Interviewer: The target is an EthD domain-containing protein from Herpotrichiellaceae: MAPVRIYALITKSGELSDEEFHRYWSQEHPKVWLNIEAVKLHITFYSQFHVDKQAQTGLSPLGVPLGQFDGVAIMEADSLETFLEVYQGKDFLKVVLPDEQKFIDHDKSFVMFGHQEDKKVGGEVLVNI

The starting design is a 90-residue minibinder: EVSLRLDEPDSEIRLPVKFPDMDPDQIVAIKVLRDEGKVYIAAKDLKTGKERLLAEAPVDPDKPVEVVVSYKDRKYEVKVNGKKLKVRDN

Predicted complex (target, then binder):
Amino acid sequence: MAPVRIYALITKSGELSDEEFHRYWSQEHPKVWLNIEAVKLHITFYSQFHVDKQAQTGLSPLGVPLGQFDGVAIMEADSLETFLEVYQGKDFLKVVLPDEQKFIDHDKSFVMFGHQEDKKVGGEVLVNI
Amino acid sequence: EVSLRLDEPDSEIRLPVKFPDMDPDQIVAIKVLRDEGKVYIAAKDLKTGKERLLAEAPVDPDKPVEVVVSYKDRKYEVKVNGKKLKVRDN
């Protein structure tokens, strides 16, 4: 089976400025998340997409519809089951969830599970056209 | 309100609850985890799956822990052994 890819669509807490959200998520949260034993065991890829809302408004004249999230956490695990073990463990409740509550609005944030299919990478088309 | 009692260290209780002030179809699981000399209280919305840590406190490892959770005016109140705790993001 191919690994599972996870996209967490993140809305910042209304109590933080954009600058403080991006600083905390970039610089502080990975210290918490990546030190969780279940994360070390089961998360094989972790990356953060930081939405630049100011730069996005500069692109508005091109007519591109723009999303409203503040960031995307991008992860992989060997299976959905091993990924869910991270969220079901004691350390998620004790450590991860309280850290996320500092900067994430969970009511406006969502997680999607799927698999990744690359169609073009670095100028190389990977499918028949 | 609901009352939950954990007699053992390193134990967990999970109880589905429908509080009177919640929306008619809303049910939460109140989760109480006792681990490493502390107690942790969380609520998980069983429809959406969204979970929230409400409070935590140190507890005496040699004594039972009683947790009382109530919900009014869209806010939680949490007591541990009769002591009211500060609820996160309340």

How does it sit?

Designer: Its strands lie against a helical stretch of the target. The binder's L33 packs against target K90, L93 and K94, while D35 forms salt bridges to both lysines. E36 also pairs with K94, and Y40 rests against it. Further along, binder E51 touches target L97, and L53 covers L97 and P98 while its backbone hydrogen-bonds to Q101. Binder K50 hydrogen-bonds to the backbone of the target's loop at H106 and D107. These structures, and every gain or loss that follows, are computed rather than measured.

Interviewer: What happens to binding when the binder carries Y40G and K50Y?

Designer: It probably deteriorates, and the candidate has no reliable pose. Glycine removes the ring that lay against target K94, and tyrosine lacks the flexible, charged tip that reached the loop backbone. Either could be responsible.

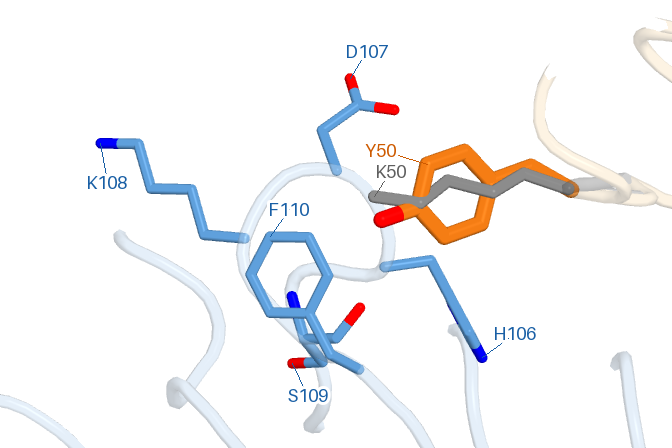
K50Y laid onto the parent's pose near target H106 to F110, with the old side chain gray, the new one orange and target residues blue. These views use one predicted model apiece and draw its polar contacts as dashes; a bond that most other predictions lack is treated as absent in the text.

Interviewer: If R88M and D89N were made, would binding suffer?

Designer: No, it is predicted to improve. Both loop residues previously only grazed the target. Now M88 packs against target P98, and N89 hydrogen-bonds to Q101. Neutral side chains seem to suit this uncharged patch, though the two share the credit. This candidate becomes the parent.

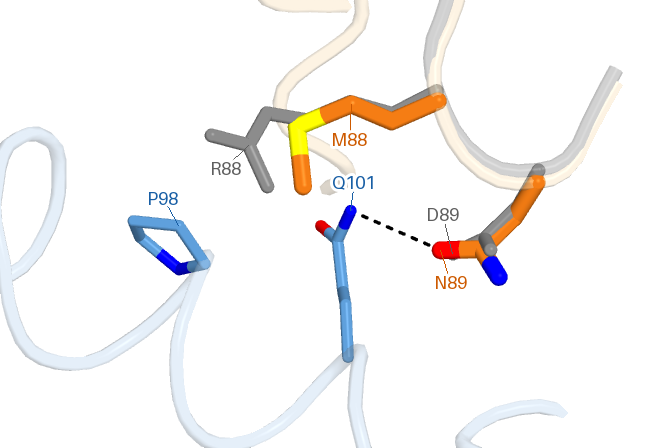
R88M and D89N beside target P98 and Q101.

Interviewer: How does a candidate with E36Q and E51D stack up against that parent?

Designer: Behind it in predicted binding, with its placement uncertain. Glutamine gives up the charge that paired with target K94. Aspartate at 51 keeps its charge but offers less carbon chain to lay against L97.

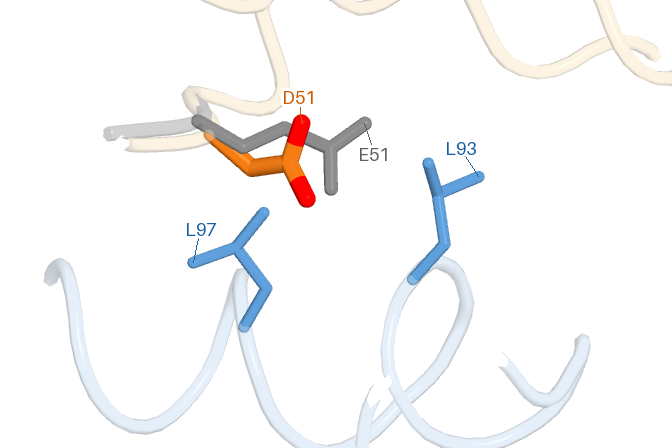
E51D near target L93 and L97.

Interviewer: What's the binding outcome of L33W with R52S?

Designer: A large predicted reduction, without a dependable pose. R52 only brushed target L97 and Q101, whereas L33 nestled among K90, L93 and K94. I suspect tryptophan fits that space poorly, but losing the arginine may matter too.

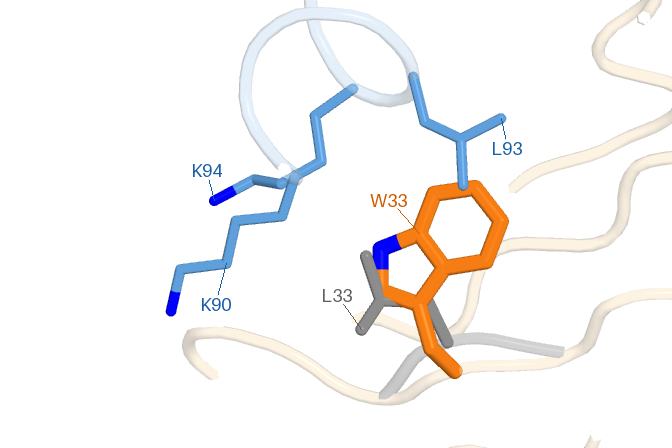
L33W overlaid on the parent's pose, with target K90, L93 and K94.

Interviewer: Tell me whether the L53I and N89Q candidate gains or loses affinity.

Designer: It is expected to lose a great deal, and no clear pose emerges. In the parent, L53 contacts target L93, L97 and P98. Isoleucine branches closer to the backbone, which may spoil that fit, while the longer glutamine may misplace the amide that bonded to Q101.

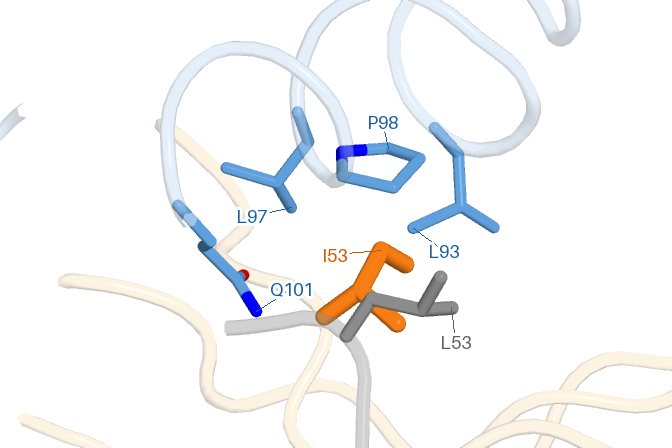
L53I overlaid on the parent's pose, with target L93, L97, P98 and Q101.

Interviewer: What does binding do with E36R and R52Q?

Designer: It probably deteriorates sharply, leaving the pose unresolved. Arginine at 36 replaces a salt bridge to target K94 with a like charge, a plausible source of repulsion. R52 had little contact to lose, although its contribution can't be separated.

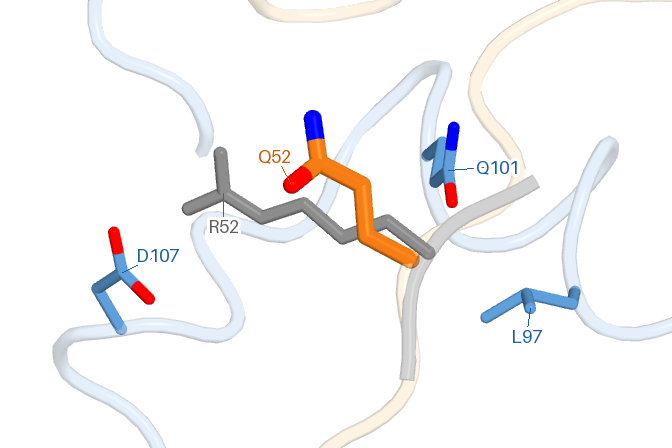
R52Q near target L97, Q101 and D107.

Interviewer: Would binding suffer with L4I and L53F?

Designer: No, the prediction is a large improvement. Position 4 has no lasting target contact either way. F53 keeps the packing on target L97 and P98 and the backbone bond to Q101, though L93 drops away, and binder M88 now also packs against Q101. My inference is that the broad ring covers this nonpolar patch better, but L4I could help through the fold. Both substitutions enter the parent.

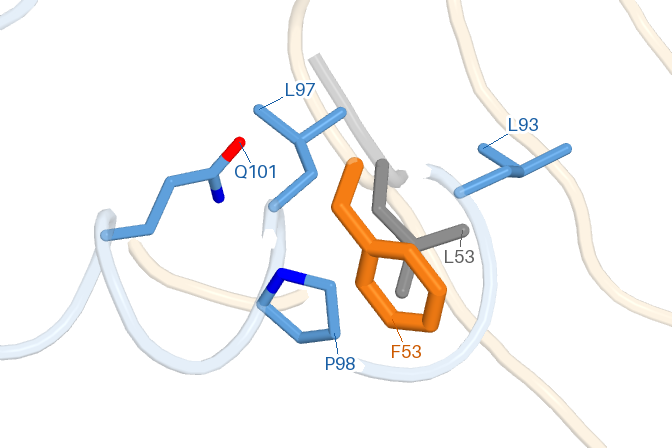
L53F among target L93, L97, P98 and Q101.

Interviewer: How do Y40D and F53L compare with the new parent?

Designer: Far behind it in modelled binding, with no trustworthy pose. The candidate removes two rings, one from target K94 and one from L97 and P98. Aspartate could in principle pair with the lysine, but it offers little surface for packing.

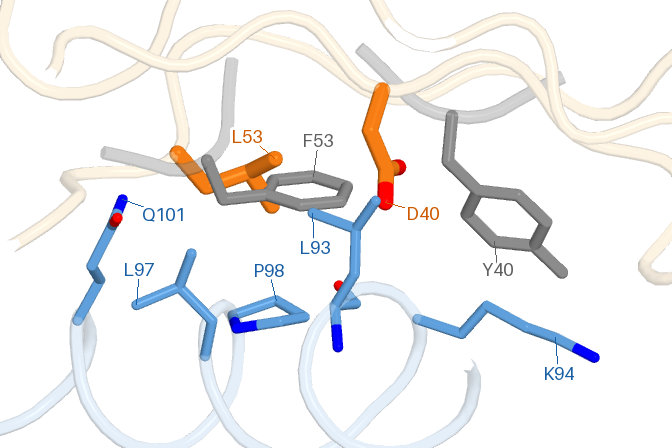
F53L and Y40D overlaid on the parent's pose, with target L93, K94, L97, P98 and Q101.

Interviewer: What's the outcome for D35S with F53Y?

Designer: A large reduction in predicted binding. Serine touches and hydrogen-bonds to target K94, but cannot replace aspartate's salt bridges to K90 and K94. Tyrosine keeps phenylalanine's contacts, yet the pose shifts and binder N89 loses its bond to Q101. Both the missing charge and the added hydroxyl are suspects.

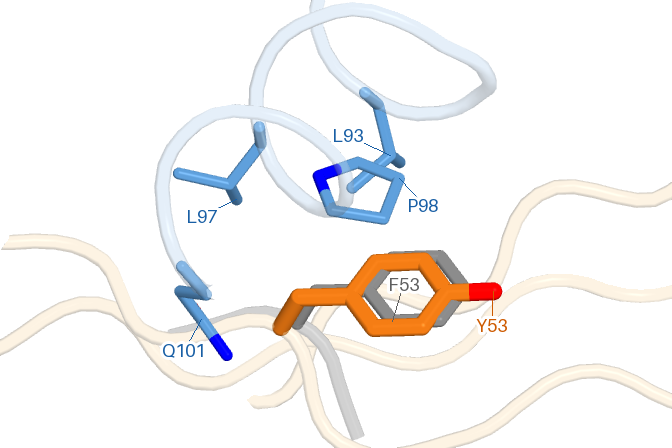
F53Y beside target L93, L97, P98 and Q101.

Interviewer: Does a candidate with L33Y and E36T gain or lose affinity?

Designer: It loses heavily in the predictions. Y33 still touches target K90 and K94 but misses the hydrophobic L93. T36 has no steady contact where glutamate had a salt bridge, and binder D35 lets go of K90. The whole grip around the lysines appears to loosen.

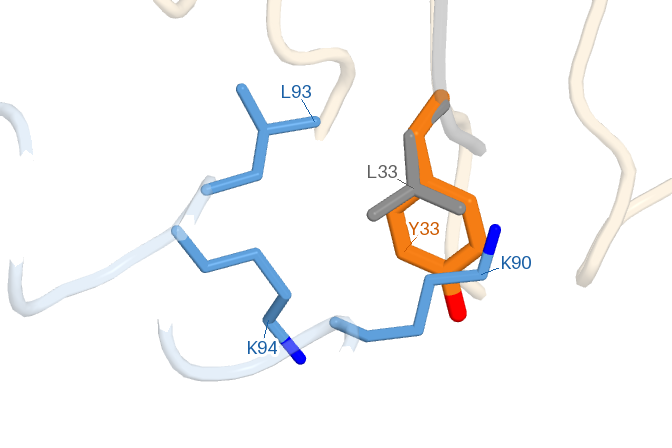
L33Y with target K90, L93 and K94.

Interviewer: What happens to binding with F53Y and M88L?

Designer: It probably falls steeply. Tyrosine again preserves the contacts at 53, but L88 only skims target Q101, where methionine packed against both P98 and Q101. Binder N89 again loses its hydrogen bond, and new contacts from binder K31 and A42 to target L93 don't compensate. Methionine's reach may matter, though both tyrosine candidates lose that same bond, which also casts suspicion on the hydroxyl.

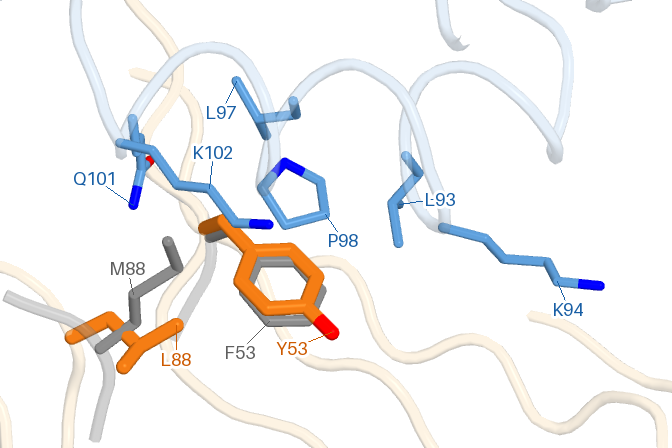
F53Y and M88L with target L93, K94, L97, P98, Q101 and K102.

Interviewer: If the binder had L33I and D35Y, would binding suffer?

Designer: Yes, severely by prediction, and the pose becomes unreliable. Tyrosine removes the acid that paired with target K90 and K94 and adds bulk. Isoleucine stays hydrophobic but reshapes the neighboring contact with those lysines and L93.

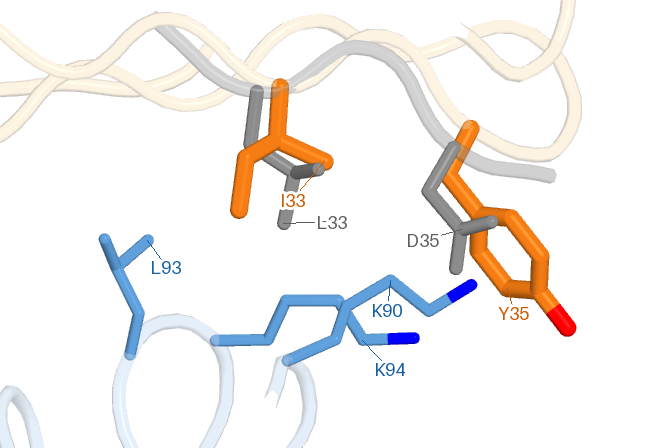
D35Y and L33I near target K90, L93 and K94.

Interviewer: Where does a candidate with R14L and E51M stand against the parent?

Designer: Ahead of it in predicted binding. Position 14 makes no steady target contact before or after. E51 packed against target L97, while M51 only brushes L93, L97 and Q101, and binder K31 gains packing on L93. Removing a charge beside two leucines may help, but the contacts don't clearly explain the gain. Both substitutions are carried forward.

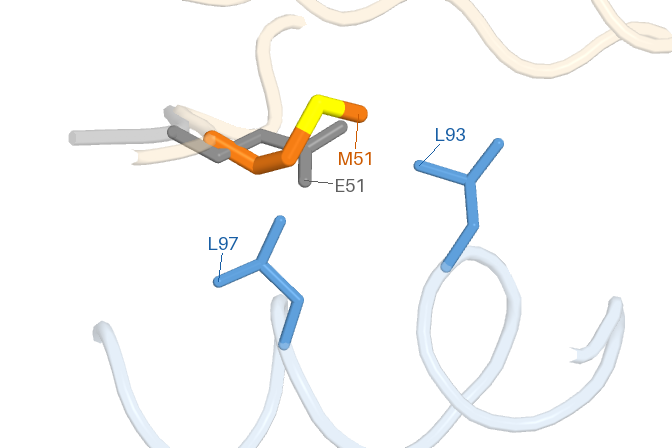
E51M near target L93 and L97.

Interviewer: And the binding outcome of D35Q with R52E?

Designer: A large computed reduction. Glutamine offers a hydrogen bond to target K94 in place of two salt bridges, while position 52 stays at the fringe of L97 and Q101. Binder N89 loses its bond to Q101, and K50 loses the one it makes in this parent to the backbone of target S109. The result fits a need for negative charge at 35, though the charge reversal at 52 may contribute.

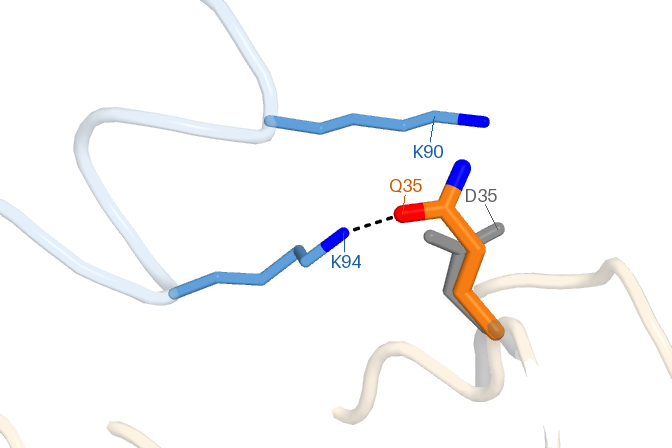
D35Q beside target K90 and K94.

Interviewer: Tell me whether L33E with R52F gains or loses affinity.

Designer: It is predicted to lose a lot, with no convincing pose. An acid near target K90 and K94 sounds attractive, but position 33 also covers L93, and burying a charge there is likely costly. Phenylalanine at 52 replaces a residue with only glancing contact, so its role is unclear.

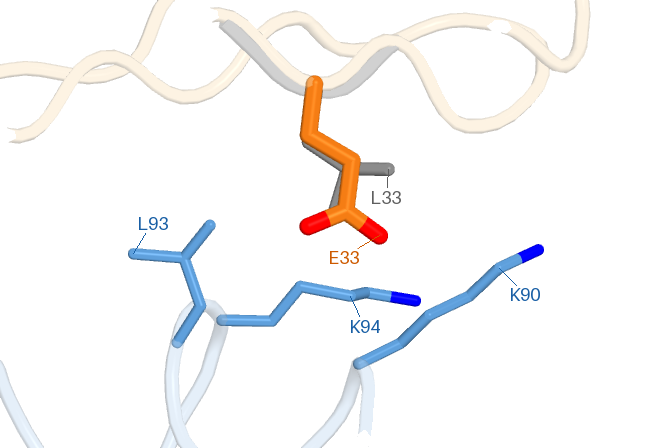
L33E overlaid on the parent's pose, with target K90, L93 and K94.

Interviewer: What becomes of binding with K50I and F53V?

Designer: It probably deteriorates greatly. Isoleucine's side chain cannot make lysine's hydrogen bonds to the backbone of target H106 and S109, and it merely grazes H106. Valine keeps the contacts at 53 and adds L93, but is much smaller than the ring. Binder M51 gains packing on L97, while M88 loses the packing it has in the parent on Q101 and K102.

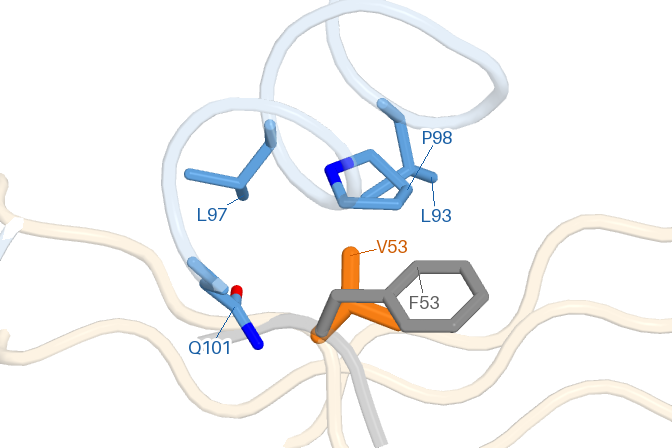
F53V among target L93, L97, P98 and Q101.

Interviewer: Would K50S and F53L make binding suffer?

Designer: Yes, a large loss is expected. Serine is polar but seems too short for the target's loop, only brushing H106. Leucine retains phenylalanine's partners, yet M51 again settles on target L97 and M88 again leaves Q101 and K102. Since both candidates change 50 and 53 together, I can't divide the blame.

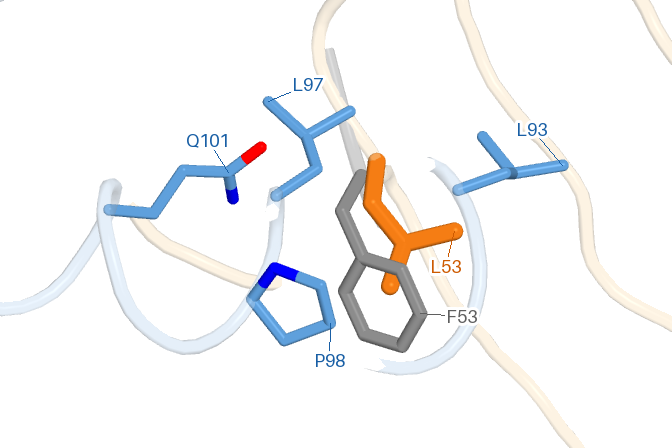
F53L beside target L93, L97, P98 and Q101.

Interviewer: Which design comes out best overall?

Designer: The one carrying L4I, R14L, E51M, L53F, R88M and D89N. Its predicted binding is far better than the starting design's, and its interface is modelled with confidence.

Its sequence is: EVSIRLDEPDSEILLPVKFPDMDPDQIVAIKVLRDEGKVYIAAKDLKTGKMRFLAEAPVDPDKPVEVVVSYKDRKYEVKVNGKKLKVMNN

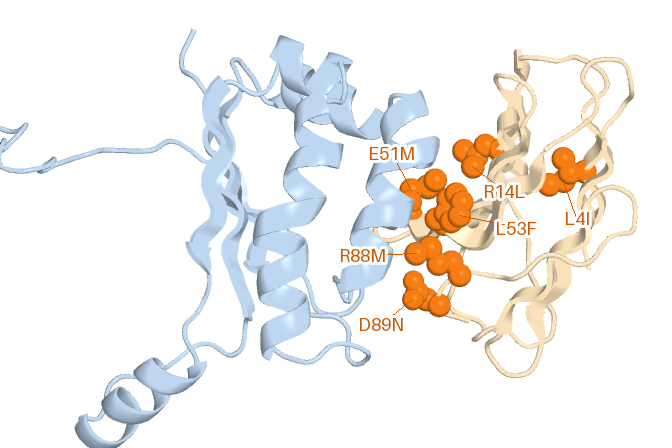
The final complex, with the target pale blue, the binder pale orange and side chains that differ from the start as orange spheres.

Interviewer: So what does this target want from a binder?

Designer: Around target K90, L93 and K94, the predictions favor a leucine at binder position 33, acids at 35 and 36 to pair with the lysines, and packing from Y40 and K31. Over target L97 and P98 they favor phenylalanine at 53, its backbone bonded to Q101. A flexible methionine at 88 covers P98, Q101 and K102, a short amide at 89 bonds to Q101, and a long lysine at 50 reaches the backbone of H106 and S109.

They disfavor removing either acid, putting bulk, charge or different branching at 33, dropping the ring at 40, replacing K50, and using a smaller or hydroxylated side chain at 53. Every candidate carries two substitutions, so these preferences are inferences, best supported where different pairings point the same way.